Scientist: What surface does this antibody Fv cover on its target, an acyl carrier protein from Enterocloster?

Target: MRDNVFEKVADILRDVLDAPELPVTEDMTMEDVEDWDSVAQMTIMSALESEFKIELSLDKIVAMTSVRSIVDAVMNMKE

Starting Fv: VH: QVQLQQPGAELVKPGASVKLSCKASGYTDDLPVMNWVKQRPGQGLEWIGNINLEDGSTHYNEKFKNKATLTVDTSSSTAYMQLSSLTSDDSAVYYCANNGSGSSYWGQGTLVTVSA VL: DIVMTQAAPSVPVTPGESVSISCRSSKSPPNEYLNNFLYWFLQRPGQSPQLLIYRASRRASGVPDRFSGSGSGTAFTLRISRVEAEDVGVYYCLQLNIQFNTFGAGTKLELK

Predicted complex (target, then binder):
Amino acid sequence: MRDNVFEKVADILRDVLDAPELPVTEDMTMEDVEDWDSVAQMTIMSALESEFKIELSLDKIVAMTSVRSIVDAVMNMKE
Amino acid sequence: QVQLQQPGAELVKPGASVKLSCKASGYTDDLPVMNWVKQRPGQGLEWIGNINLEDGSTHYNEKFKNKATLTVDTSSSTAYMQLSSLTSDDSAVYYCANNGSGSSYWGQGTLVTVSA
Amino acid sequence: DIVMTQAAPSVPVTPGESVSISCRSSKSPPNEYLNNFLYWFLQRPGQSPQLLIYRASRRASGVPDRFSGSGSGTAFTLRISRVEAEDVGVYYCLQLNIQFNTFGAGTKLELK
């Protein structure tokens, strides 16, 4: 379950950041990836809502700045 | 339920600083950001800024960037806002608030009165 | 920067009437995803604000179905059908974006 969510999040990141070779890890953050700026973040959040059929608040979006925080948020909302 | 506890009132002198607290309790795992809002008597709401309760990162309304400083103590789930160089324009109620997807939680507000 | 305009500072009403309150932003959101990130709050006298509508059109938990919201981008409307005495207070729109949250100046709903 978590591994499946992680891989889908990683694919979204690679697609939105136009970085198909990006070696995504759970500790990866917006600070680690130059192209992961605030505009990309909104595109990622939109893709997450579509993929997982969830609804994110802006406060959550502001806090979801690492792969781990994204995966954790998705896991909590799918349950 | 999430509850946000704020002191009721602070009486302070011009030129001083005050540090306002907002203690979160209840089920806050889904509410990672604390917002601060100013309301002068008889006037509307102004967003001051927010702080990520986990890592302490902040965003500020430019209007308040040199007036307010937001911090957090993660061990006590308490957010703080320090207001510096107080003037009568700073006399207001200051709210803390969390915003969820279909819910919003607000403290009762702290009335700050700046008086000589 | 972004200004949220609520053109009517006050709206007098009779219980049972239906009313609309408008909110306009001075700029489109920086991303189409944020086009519906508009929130409506009610502040009753002496109370903290209460969320009514989120994402422009969705009712918050416990909010009666006589409250509804519509709009996108820069123009938004809150509708209150069959106004009740408990609906008295000031209604604020709030636009959320990545870096800033901006309140409208408020529209006071008061009984005639």

Colleague: A largely helical patch, with hydrophobic target residues M42, L58, I61 and V62 alongside acidic E49, E55 and D59. All structures and binding outcomes here are predictions from modelled complexes, not measurements. Numbering runs sequentially along the heavy chain (HC) and light chain (LC), and each step is compared with the template, the best design so far.

Scientist: Is the LC Q99→Y variant a weaker or stronger partner?

Colleague: Stronger, the prediction says. The glutamine in CDR-L3 has no steady contact, while tyrosine reaches target V62, plausibly covering more hydrophobic surface. It joins the template.

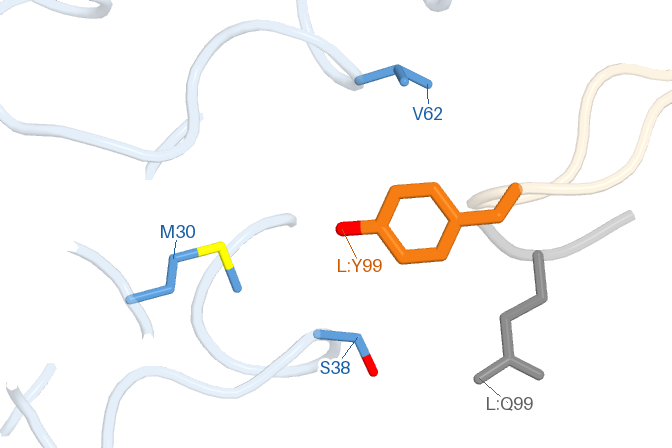
LC Q99→Y near target M30, S38 and V62, with the old side chain gray, the new one orange and target residues blue. Only one of the repeated predictions is pictured each time, with dashes for its possible hydrogen bonds; the description keeps to bonds found in a majority of the models.

Scientist: Does LC L34→R favour or disfavour binding?

Colleague: It is predicted to disfavour it heavily. This CDR-L1 leucine rests against target M42, and with arginine no reliable binding arrangement emerges. A charge probably suits that nonpolar spot poorly. Leucine stays.

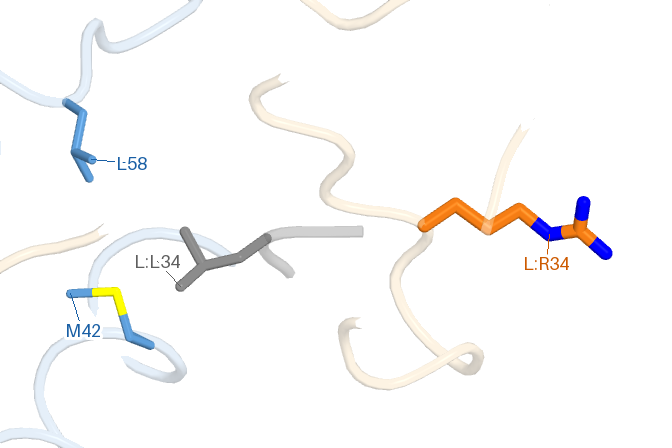
LC L34→R laid onto the earlier design's pose, near target M42 and L58.

Scientist: True or false: LC I98→V would outperform the template.

Colleague: False, they are expected to roughly tie. Either side chain in CDR-L3 only grazes target S38, so the missing carbon seems to matter little. Isoleucine stays.

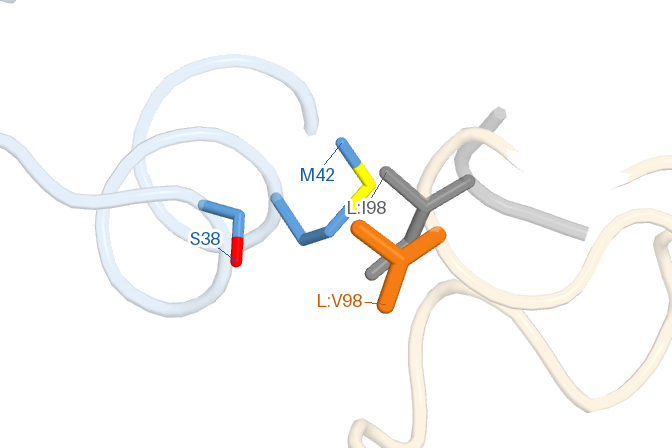
LC I98→V beside target S38 and M42.

Scientist: Is HC N35→Y weaker or stronger?

Colleague: Weaker, as modelled. Both residues hydrogen-bond from CDR-H1 to target D59. Elsewhere, LC I98 gains target I61 and V62, but LC R58 stops packing against target E55 and LC Y99 loses target V62. The bulky ring may shift the fit, and the template keeps asparagine.

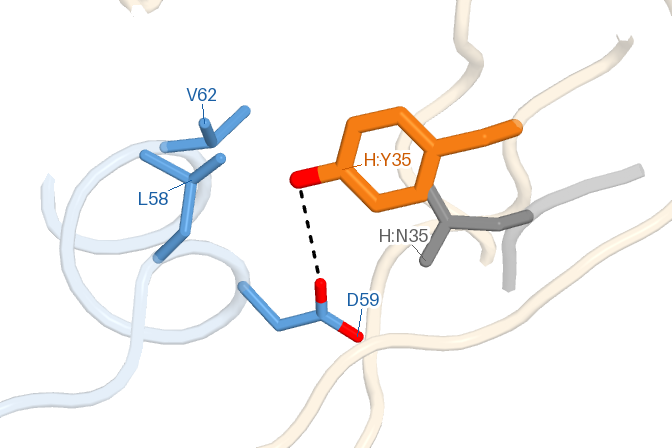
HC N35→Y near target L58, D59 and V62.

Scientist: How does LC Y33→E affect binding?

Colleague: Unfavourably, by prediction. This CDR-L1 tyrosine lies against target M42, M45, S46, E49 and I61, and hydrogen-bonds to E49. Glutamate merely brushes target S46, and a few contacts shift elsewhere. Losing the ring and bringing negative charge near target E49 probably both hurt, so tyrosine stays.

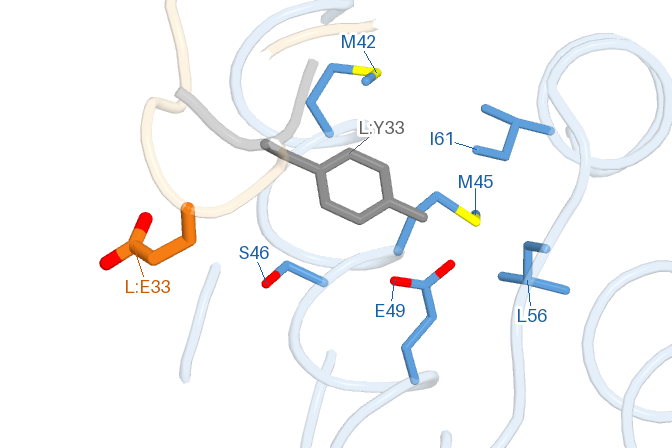
LC Y33→E among target M42, M45, S46, E49, L56 and I61.

Scientist: Would HC V33→R beat the template?

Colleague: No, it is predicted to fall far short. The CDR-H1 valine sits against target D59 and V62, whereas the arginine variant yields no trustworthy pose. Despite the nearby acid, there may be too little room for a long side chain. Valine stays.

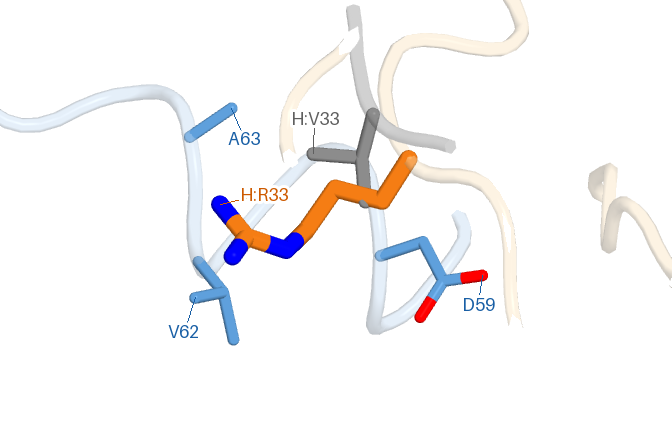
HC V33→R near target D59, V62 and A63.

Scientist: Is LC Y54→W a weaker or stronger partner?

Colleague: Stronger, the model suggests. This framework tyrosine hydrogen-bonds to target E55, while tryptophan packs against it instead. LC Y99 also loses target V62, so the broader ring may be worth more than both contacts. Tryptophan enters the template.

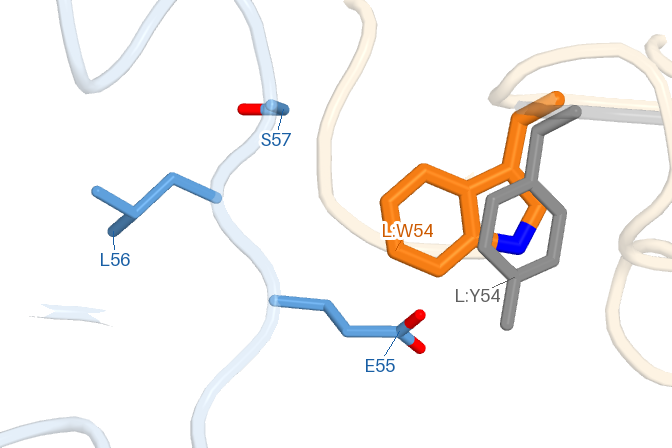
LC Y54→W beside target E55, L56 and S57.

Scientist: Does LC L96→A help or hinder binding?

Colleague: Neither, in the prediction. Alanine still touches target L58 from CDR-L3, as leucine does, so the extra bulk looks dispensable. The template keeps leucine.

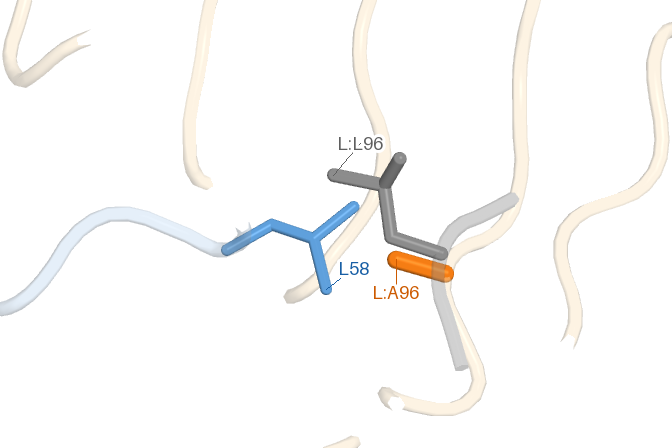
LC L96→A beside target L58.

Scientist: True or false: HC P32→Y/LC W54→Y would outperform the template.

Colleague: False, it is expected to underperform. In CDR-H1, tyrosine adds target K60 to proline's contact with target A63. LC Y54 regains its hydrogen bond to target E55, and LC I98 picks up target S38. Giving up tryptophan is a plausible cause, but this pair alone cannot separate the changes. Neither is kept.

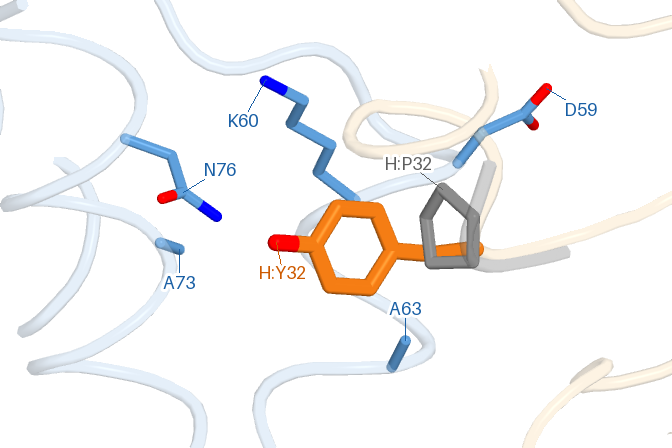
HC P32→Y near target D59, K60, A63, A73 and N76.

Scientist: Is HC G102→R weaker or stronger?

Colleague: Neither, as computed. Both glycine and arginine lack a steady target contact from this spot in CDR-H3, so the charge seems to find no partner. HC D30 gains a backbone hydrogen bond with target K60, to no evident benefit. Glycine stays.

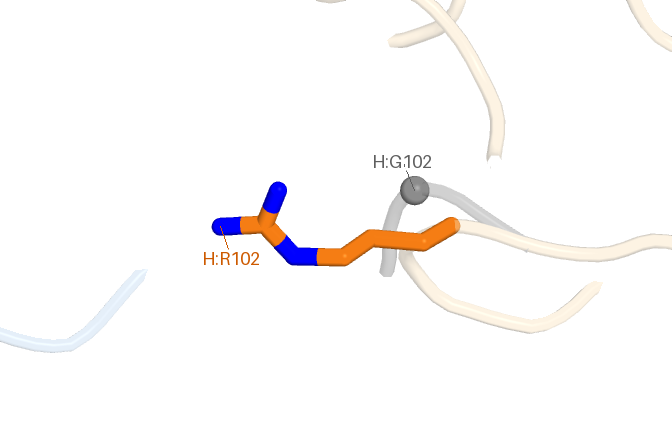
HC G102→R, with no target residue close enough to be drawn.

Scientist: Does LC I98→V favour binding now that the template carries LC W54?

Colleague: The predicted effect is again about nil. Isoleucine now touches target M42 and I61, and valine loses both, but LC Y99 regains target V62, perhaps compensating. Isoleucine remains.

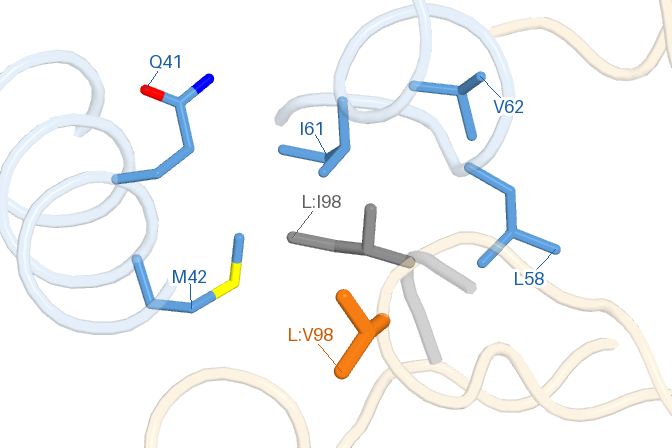
LC I98→V near target Q41, M42, L58, I61 and V62.

Scientist: Would HC P32→Y alone outperform the template?

Colleague: No, the prediction is roughly a tie. Tyrosine touches only target A63, just as proline does, and is not adopted. That points to the loss of LC W54 as the trouble in the earlier pair.

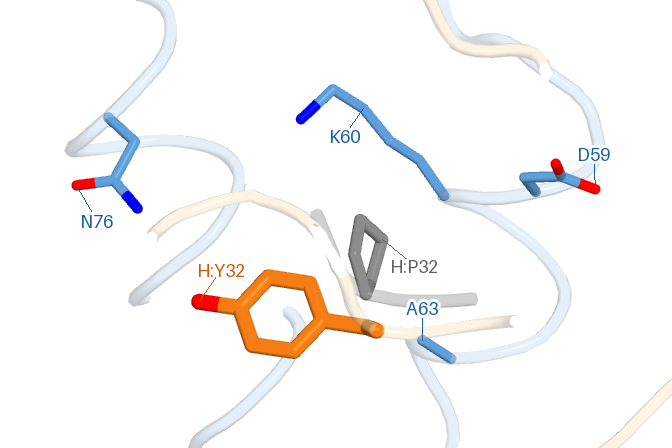
HC P32→Y near target D59, K60, A63 and N76.

Scientist: Is HC P32→Y/V33→L a weaker or stronger partner?

Colleague: Weaker, by prediction. HC position 32 still meets target A63, and position 33 still meets target D59 and V62, so the contacts don't explain it. Since the tyrosine alone is neutral, leucine is the likely cause, at least in this pairing. Like arginine, it may be too long. Both changes are dropped.

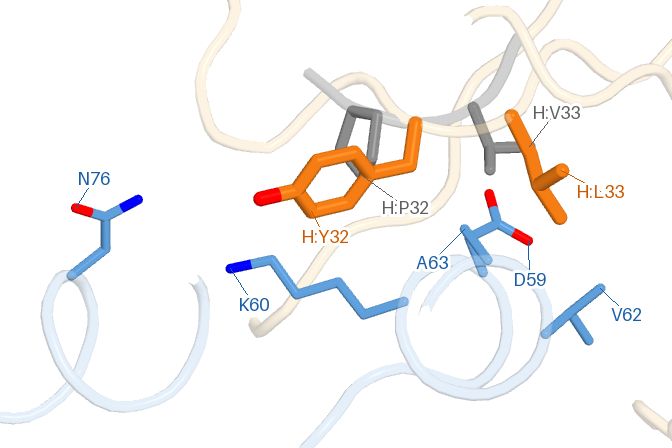
HC P32→Y/V33→L near target D59, K60, V62, A63 and N76.

Scientist: Does HC P32→Q/N99→T favour or disfavour binding?

Colleague: It is predicted to favour it. Glutamine keeps the contact with target A63. In CDR-H3, asparagine has a backbone hydrogen bond with target D59, while threonine has them with both S57 and D59. Its branched side chain may steady the loop, but neither change appears alone, so the credit cannot be divided. Both join the template.

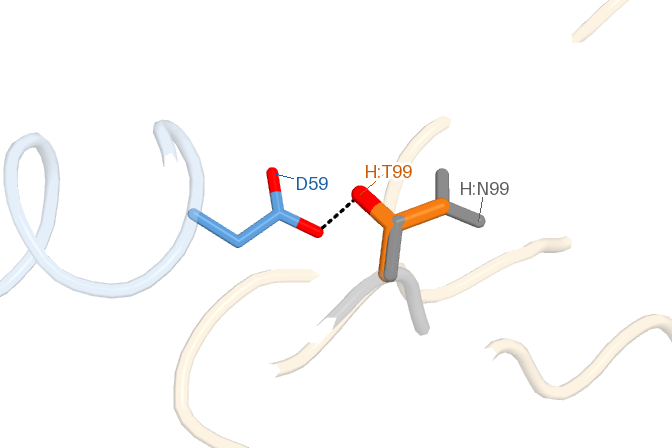
HC N99→T beside target D59.

Scientist: True or false: LC Y39→F would beat the template.

Colleague: False, it is expected to do worse. This CDR-L1 tyrosine hydrogen-bonds to the backbone of target L58, while phenylalanine only leans against that residue. Removing the hydroxyl probably leaves a backbone polar group without its partner. Tyrosine stays.

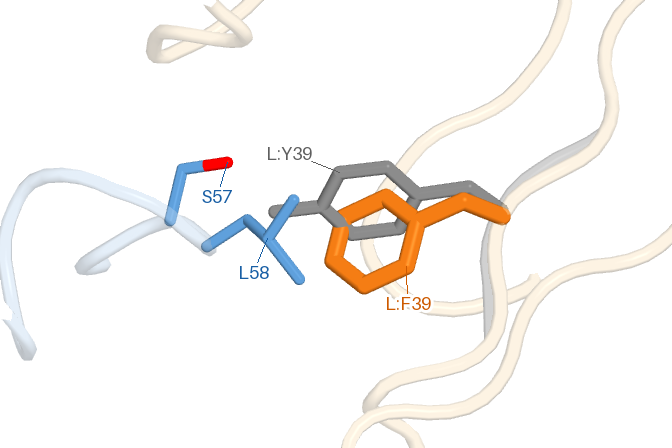
LC Y39→F beside target S57 and L58.

Scientist: Is LC F37→I weaker or stronger?

Colleague: Much weaker, as modelled. The CDR-L1 phenylalanine presses against target L58 and I61, but isoleucine scarcely reaches I61. HC Q32 loses target A63 and LC W54 loses target S57, while HC S101 and LC R55 gain contacts with target E55. Hydrophobicity alone seems insufficient without the ring's shape and reach. Phenylalanine stays.

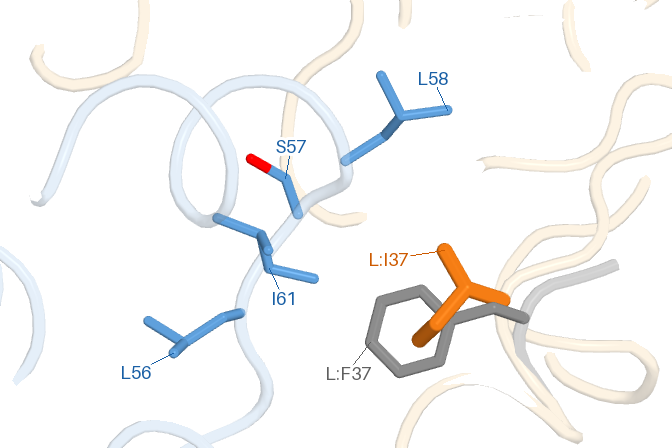
LC F37→I near target L56, S57, L58 and I61.

Scientist: Which design comes out best overall?

Colleague: The one carrying LC Q99→Y/Y54→W and HC P32→Q/N99→T. It is predicted to bind far better than the starting Fv, with moderate confidence in the interface. In that model, LC Y99 rests against target S38 rather than V62, so the reason for its benefit remains uncertain.

Final Fv: VH: QVQLQQPGAELVKPGASVKLSCKASGYTDDLQVMNWVKQRPGQGLEWIGNINLEDGSTHYNEKFKNKATLTVDTSSSTAYMQLSSLTSDDSAVYYCANTGSGSSYWGQGTLVTVSA VL: DIVMTQAAPSVPVTPGESVSISCRSSKSPPNEYLNNFLYWFLQRPGQSPQLLIWRASRRASGVPDRFSGSGSGTAFTLRISRVEAEDVGVYYCLQLNIYFNTFGAGTKLELK

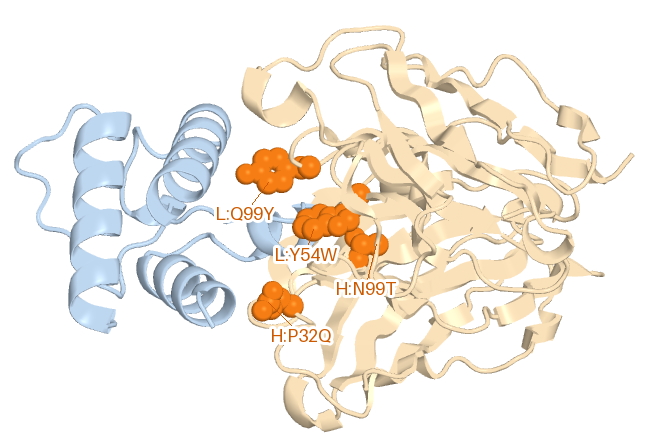
The whole final complex, with the target pale blue, the binder pale orange and side chains that differ from the start as orange spheres.

Scientist: So what does this target want from a binder?

Colleague: The predictions favour covering its hydrophobic patch with CDR-L1: aromatic rings at LC Y33 and F37, nonpolar LC L34 against target M42, and the hydroxyl of LC Y39 for the backbone of target L58. They also favour tryptophan at LC 54, against target E55 and S57, and tyrosine at LC 99.

Around target D59 they prefer compact residues, HC V33 and the hydrogen-bonding N35, along with HC T99 in combination with Q32. Salt bridges join LC R55 to target E49, LC R58 to target E55 and HC D30 to target K60, though no step tests them directly. LC 96 and 98 tolerate smaller side chains, and arginine at HC 102 adds nothing apparent. The predictions argue against charge at LC 33 or 34, extra bulk at HC 33 or 35, and removing the ring at LC 37 or the hydroxyl at LC 39.